The site on this bacterial HMA domain-containing protein posed a problem of mixed charge. Lysines and glutamates lay side by side on a helical face, with a few hydrophobic residues nearby, so an antibody Fv had to complement both signs while paying for the water it displaced. All structures and binding effects here were computed predictions, not measurements.

Target sequence: METINLTVSGMTCGTCVNHVEKAINSIAGVQRVEVDLASGAVKVEGNVSQHMKEIIEALEKDGYPAKISSDVSPQAKAKSGSCKSGTSCCCN

Starting Fv: VH: EVQLVQSGAEVKKPGSSVKVSCKASGYTFRSADISWVRQAPGQGLEWMGEIVPIPGITYYAQKFQGRVTITADESTSTAYMELSSLRSEDTAVYYCARTSPDFPTNLAYWGQGTLVTVSS VL: NFMLTQPHSVSESPGKTVTISCTRSSGSISRSSVQWYQQRPGSAPTTVIYRDSERPSGVPDRFSGSIDSSSNSASLTISGLKTEDEADYYCQSYDFSSNSYVFGGGTKLTVL

Predicted complex (target, then binder):
């Protein structure tokens, strides 16, 4: 079992979280996805090291830019990532 | 800012090996993959393989499987490509290229290239 | 295992528009993203389009990329051609089944 840590942008509410989870869960080898909306941190567990690029491309195509995290901290963009005022952006 | 600096040109005999270095600077070395791409004179780009520096996972193009070894040394921020059993058709410019942190299938930064000439 | 096929060469006059095609041999062109690289003589390639249609910082907006699922192809379009656009152009995609980069054969653009 392997763990990939991603920093994902563009998540603004629980609907975005569901979209991100569904996109990642559709990829072979994924066992568990944990999403922290506030920080944009996403943890992916499973047999997933060979699917890392596929996961990121899937998120990007759904409108959620993603990077491999060099640590578990959120990106600087996500520092104000509470998106209470941005819920209308999430509903597309 | 991001720089990939490769070792100098080499002239090799058929049957020998070459090892090209690619020293990276201006970014966290482990945050991106390093690919090797070659270009024979007058020809197109040909992908050879890639390393993810941590944990050191490597992928190789089928054509080069068994002849190419890609390694990395995080302490010196340097990737290496070794090609064995050289033939005259291996004469090419060898590039290292780094993926973008923003998009992992985009080779966003390239070294200057290393000419390897294989002649008897 | 798929191939990307490009025309060998294209030419067009300054100020005009050229389109370079990149056709995927098997599986959907939309399965993975398409990048485009420019290579001037004696230089390393540089990205002009990534993620099908995105321009890196510093690439003029006269460069654009598109996907046509019906022809299973990607296109690089350069409008307002300048003599400095004369270069070789490569499309590239990724084969997730083999974890491999796939390059097209390259297109030589001549600006007459």

Antibody residues are marked HC (heavy chain) or LC (light chain) and numbered sequentially along each chain; unmarked residues belong to the target. In the starting model, Lys53 formed salt bridges with HC Asp33 and HC Glu50, hydrogen-bonded to LC Tyr101, and lay against LC Tyr94 and LC Phe96. LC Arg31 paired with Glu54, and LC Arg51 with Glu60. Each step was compared with the template, the best design up to that point.

In step 1, the predicted affinity conferred by HC Arg30Tyr and LC Arg51Gly trailed that of the template. LC Arg51 had rested against Glu60 in a salt bridge, whereas glycine made no lasting contact. HC position 30 engaged the target in neither form, so the lost charge pair was the likelier cause.

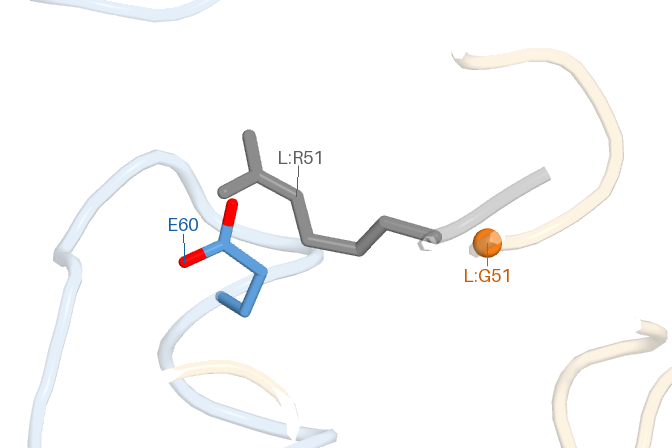
LC Arg51Gly beside Glu60, with the old side chain gray, the new one orange and the target blue. The close-ups each come from a single predicted structure, whose polar contacts are dashed; a bond that most other predictions lack is treated as absent in the text.

Step 2 combined HC Arg30Tyr, HC Thr99Lys and LC Tyr101Leu, which severely impaired predicted binding. No reliable pose emerged. Leucine could not keep the tyrosine's hydrogen bond to Lys53, and a new lysine near Lys53 may have been repelled, but neither effect was isolated.

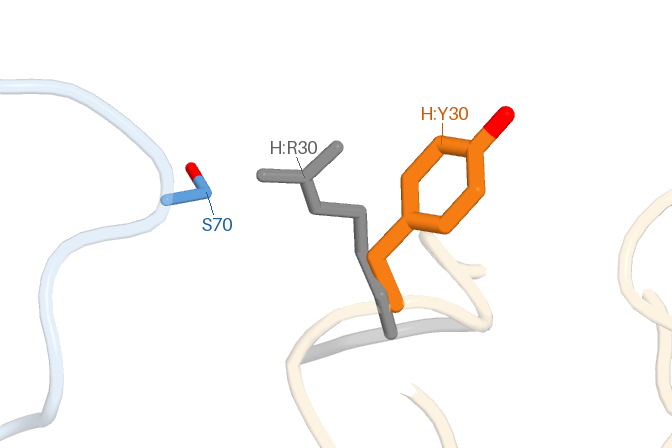
HC Arg30Tyr overlaid on the template pose, with Ser70.

With HC Pro101Glu in step 3, the binder was expected to bind about as tightly, and the template stood. Proline had grazed Ala66 and Lys67; glutamate only grazed Lys67, without a salt bridge. Elsewhere, HC Ile54 gained contact with Ile68, while HC Pro104 lost its packing against Lys53.

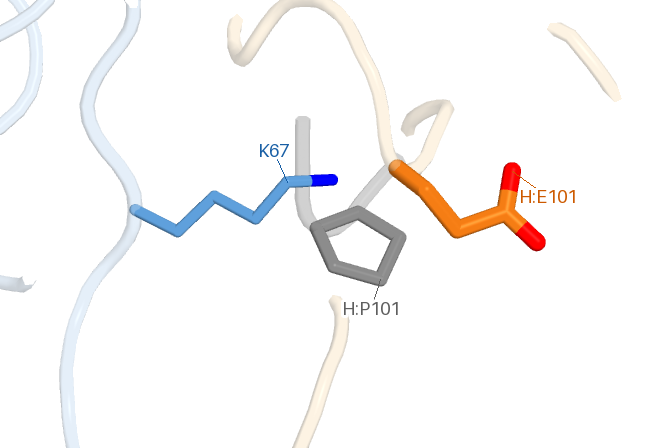
HC Pro101Glu beside Lys67.

In step 4, the modelled affinity conferred by LC Tyr94Gln fell far below the template's. The ring had lain against Lys53, and with glutamine the complex could not be placed reliably. A flexible amide was probably a poor substitute for an aromatic wall along the lysine's hydrocarbon stem.

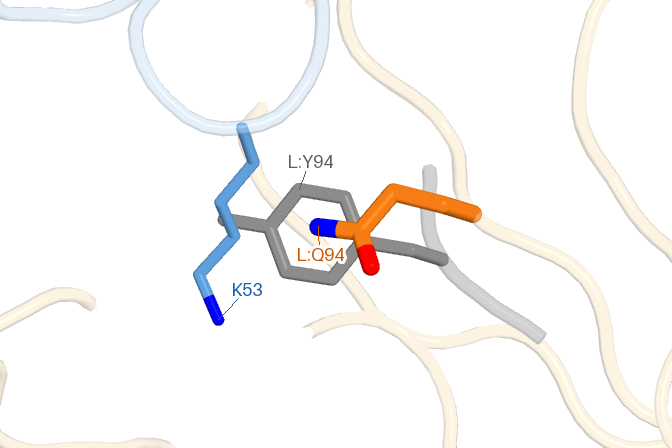
LC Tyr94Gln beside Lys53.

Step 5 introduced HC Asp102Pro, HC Phe103Tyr and HC Pro104Ser, which improved predicted binding. In this third HC binding loop, the phenylalanine had faced Glu57 and Glu60, but the tyrosine settled against Met52, Ile56 and Ile68. Serine kept the backbone hydrogen bond to Lys53 while giving up the old proline's packing, and the new proline made no persistent contact. The reshaped loop plausibly gave its ring a more hydrophobic seat. All three mutations were carried forward.

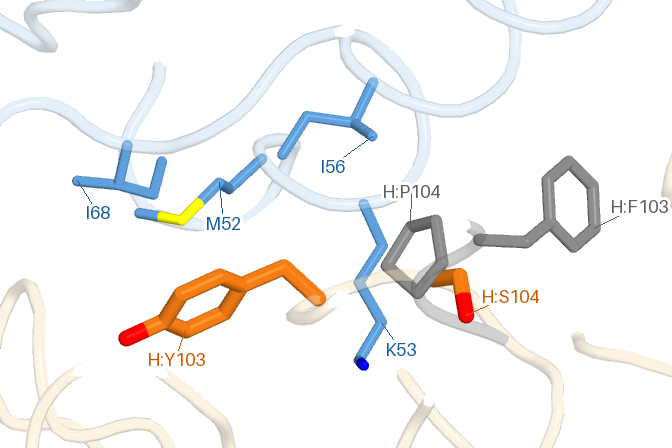
HC Phe103Tyr and HC Pro104Ser with Met52, Lys53, Ile56 and Ile68, the old binder overlaid on the new pose.

With HC Pro55Phe, LC Ser33His and LC Phe96His in step 6, expected binding was about as tight, and none was kept. The phenylalanine reached beyond Met52 to Ile4 and Ser49. LC His33 traded a hydrogen bond to Glu57 for one to Glu60, and LC His96 added one to Glu57. The cost of desolvating polar groups may have offset the added contacts.

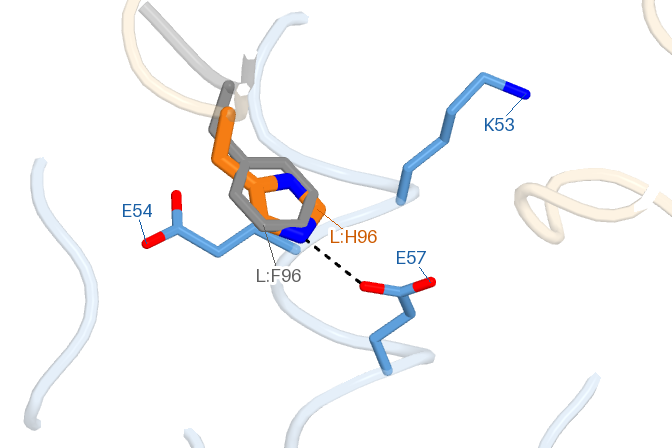
LC Phe96His with Lys53, Glu54 and Glu57.

In step 7, the predicted affinity conferred by HC Pro53Leu and HC Thr105Ile exceeded the template's, and both were adopted. The threonine by then only brushed Lys53 and Glu57, whereas isoleucine packed against both, probably covering their aliphatic stems. HC position 53 stayed off the target, though an indirect contribution remained possible.

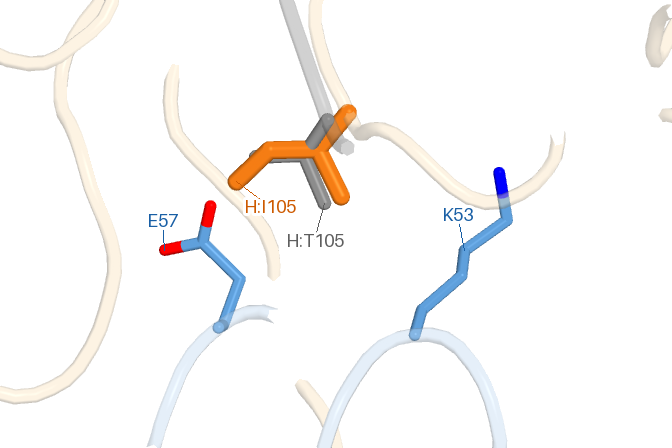
HC Thr105Ile with Lys53 and Glu57.

Step 8 tried HC Thr99Asp, which sharply weakened computed binding. Like threonine, aspartate scarcely reached Lys53, and no salt bridge formed. The pose shifted: despite new contacts with Pro65 and the Glu60 backbone, HC Tyr103 left Met52 and Ile68, and HC Ile105 left Lys53. Another carboxylate may have been unwelcome near a lysine that already had acidic partners.

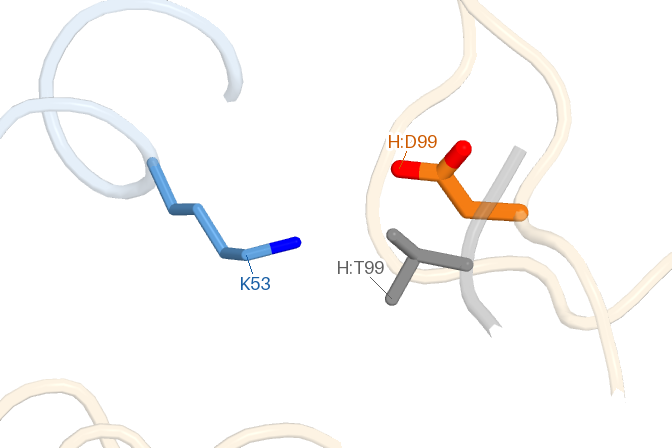
HC Thr99Asp beside Lys53.

With HC Ile57Asn, HC Tyr103Ile and LC Ser33His in step 9, the binder was expected to bind far less tightly. No dependable pose was available to explain this. The histidine had been tolerated in different company in step 6, so suspicion fell mainly on losing the ring against Met52 and Ile68, without clearing the other mutations.

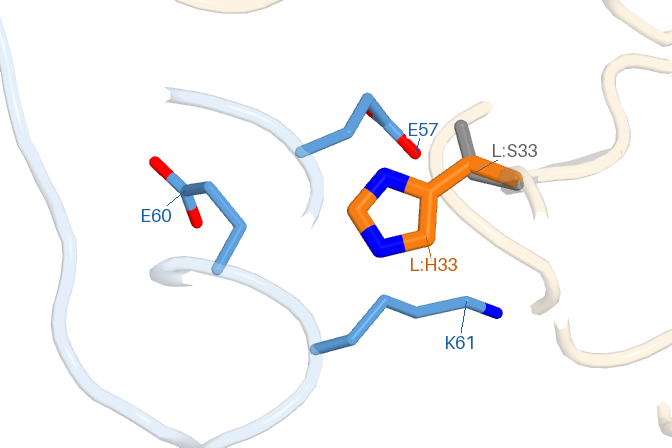
LC Ser33His overlaid on the template pose, with Glu57, Glu60 and Lys61.

In step 10, the computed affinity conferred by LC Ser32Phe and LC Ser33Gly lagged far behind the template's. Phenylalanine gained packing against Glu57 and Ala58, but the hydrogen bonds from LC Ser33 to Glu57 vanished. HC Tyr103 also left Met52 and Ile68, and LC Asp52 lost its salt bridge to Lys61. New nonpolar contacts apparently could not repay these losses.

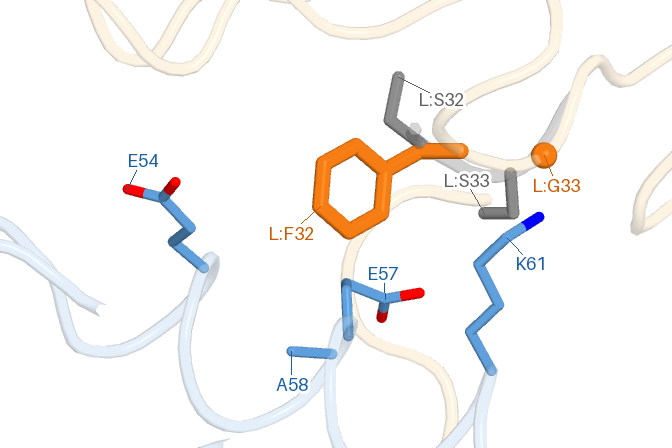
LC Ser32Phe and LC Ser33Gly with Glu54, Glu57, Ala58 and Lys61.

Step 11 paired LC Arg31Ser with LC Tyr101Pro, which greatly impaired predicted binding. The pose was uncertain, but serine could not reproduce the salt bridge to Glu54, nor proline the tyrosine's hydrogen bond to Lys53. Proline may also have distorted its loop.

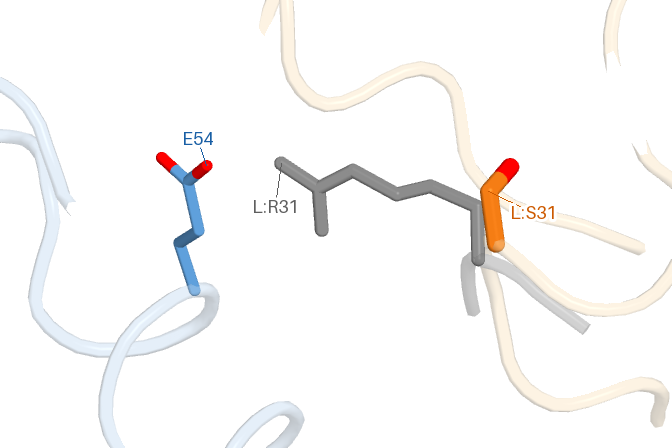
LC Arg31Ser overlaid on the template pose, with Glu54.

With LC Asp52Asn in step 12, the binder was expected to bind less tightly. Aspartate had formed a salt bridge with Lys61, while asparagine held no stable contact. Because the side chains are nearly the same size, this pointed to the charge itself.

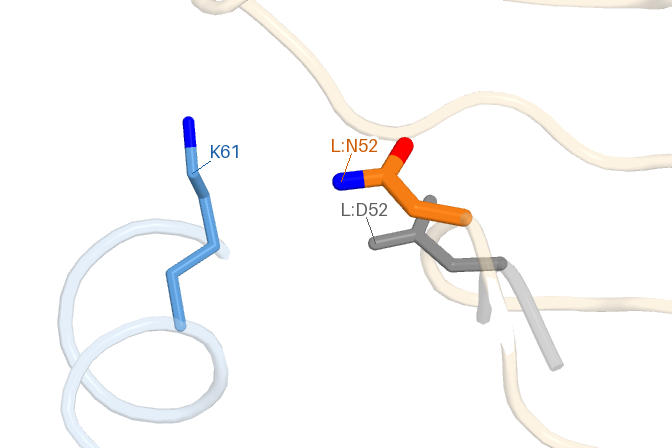
LC Asp52Asn beside Lys61.

In step 13, the predicted affinity conferred by HC Pro101Glu exceeded the template's, and the mutation was kept. Proline had no lasting contact here, whereas glutamate lay along Lys67 and formed a salt bridge. The same mutation had been neutral in step 3. The intervening changes, most of them in this loop, had presumably brought the position within reach.

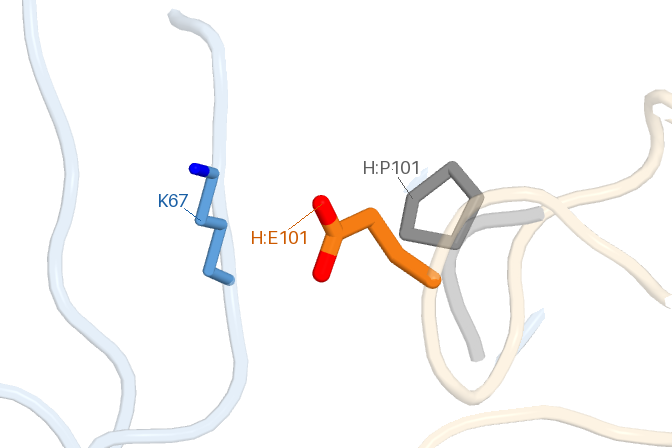
HC Pro101Glu beside Lys67.

Step 14 tested HC Ile54Leu, which hardly moved predicted binding and was not kept. Neither isomer engaged the target consistently, so the altered branching had little to act on.

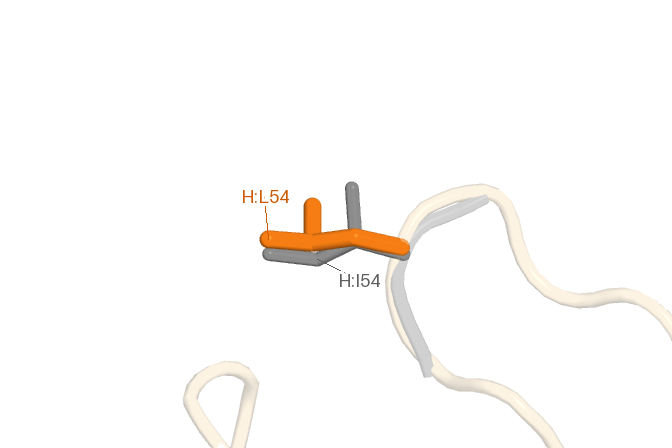
HC Ile54Leu, with no target residue near enough to draw.

With HC Ser31Gly, HC Asn106Tyr and LC Tyr101Phe in step 15, expected binding stayed about level, and the template stood. Both HC positions remained off the target. Phenylalanine lost the hydrogen bond to Lys53, and the HC Asp33 salt bridge disappeared too, so the contacts did not explain the tolerance. Beside steps 2 and 11, this hinted that the ring mattered more than its hydroxyl, though each case involved other mutations.

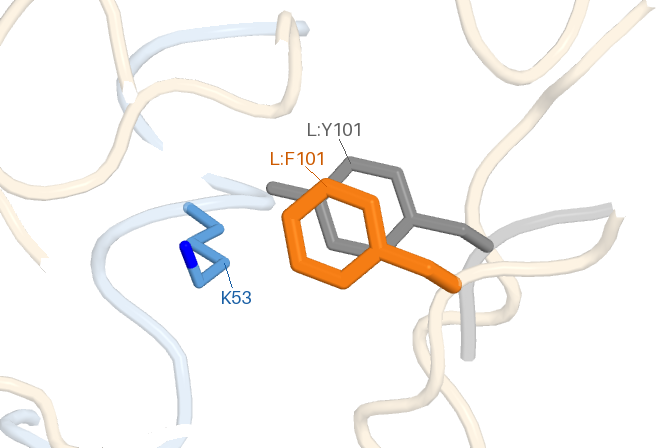
LC Tyr101Phe beside Lys53.

In step 16, the modelled affinity conferred by HC Ile105Val, LC Tyr94Thr and LC Phe96Tyr trailed the template's. Valine retained Lys53 but lost Glu57, threonine no longer reached Lys53, and the new tyrosine added a hydrogen bond to Glu57. The salt bridges to Lys67 and Glu54 also went. Together, the losses probably outweighed the new bond.

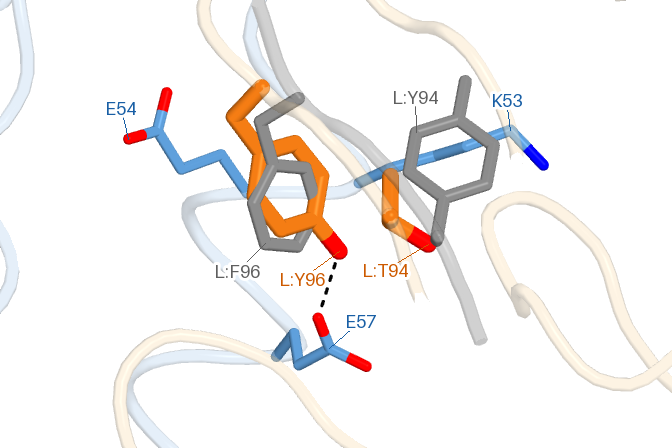
LC Phe96Tyr and LC Tyr94Thr with Lys53, Glu54 and Glu57.

Step 17 examined HC Tyr103Phe, which left predicted binding essentially unmoved, so tyrosine stayed. Phenylalanine kept Met52, Lys53 and Ile68, losing only Ile56. The hydroxyl thus seemed dispensable, suggesting that step 5 had owed more to the ring's placement.

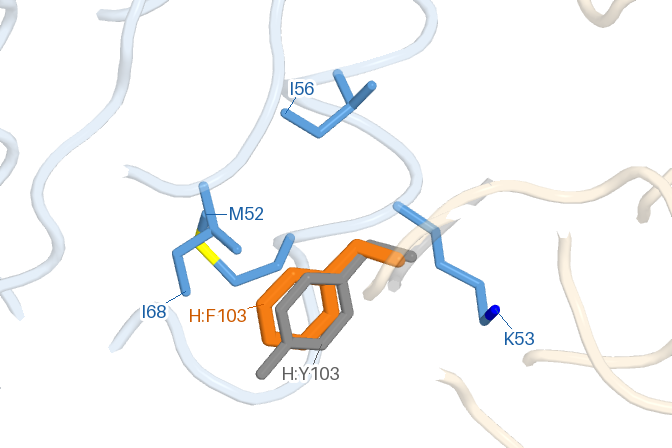
HC Tyr103Phe with Met52, Lys53, Ile56 and Ile68.

The best design was the template from step 13, carrying HC Pro53Leu, HC Pro101Glu, HC Asp102Pro, HC Phe103Tyr, HC Pro104Ser and HC Thr105Ile. It was predicted to bind far better than the start, with moderate confidence in the modelled interface.

Final Fv: VH: EVQLVQSGAEVKKPGSSVKVSCKASGYTFRSADISWVRQAPGQGLEWMGEIVLIPGITYYAQKFQGRVTITADESTSTAYMELSSLRSEDTAVYYCARTSEPYSINLAYWGQGTLVTVSS VL: NFMLTQPHSVSESPGKTVTISCTRSSGSISRSSVQWYQQRPGSAPTTVIYRDSERPSGVPDRFSGSIDSSSNSASLTISGLKTEDEADYYCQSYDFSSNSYVFGGGTKLTVL

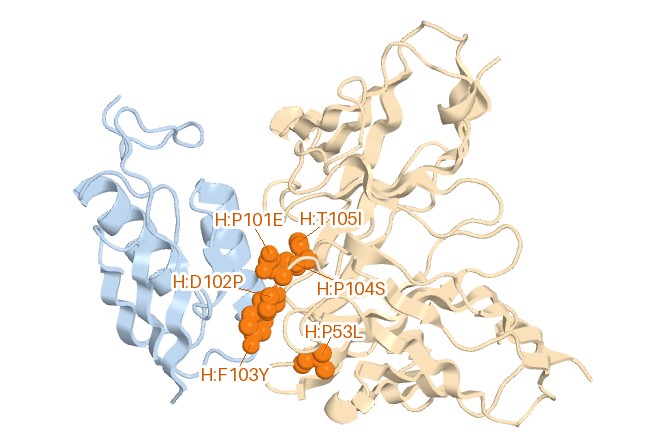
The final complex, with the target pale blue, the binder pale orange and side chains that differ from the start as orange spheres.

The predictions favored enclosing Lys53, with HC Asp33 and HC Glu50 meeting its charge and LC Tyr94, LC Phe96, LC Tyr101 and HC Ile105 around it. They favored an aromatic ring, tyrosine or phenylalanine, at HC position 103, seated against Met52 and Ile68. Around that core, they favored acids at LC position 52 for Lys61 and, once the loop allowed it, HC position 101 for Lys67. Combined mutations gave less direct support for keeping LC Arg31 at Glu54, LC Arg51 at Glu60, and a hydrogen-bonding side chain at LC position 33 near Glu57. The changes to avoid were placing a charge at HC position 99, replacing interface rings with smaller nonaromatic side chains, and giving up the outer salt bridges.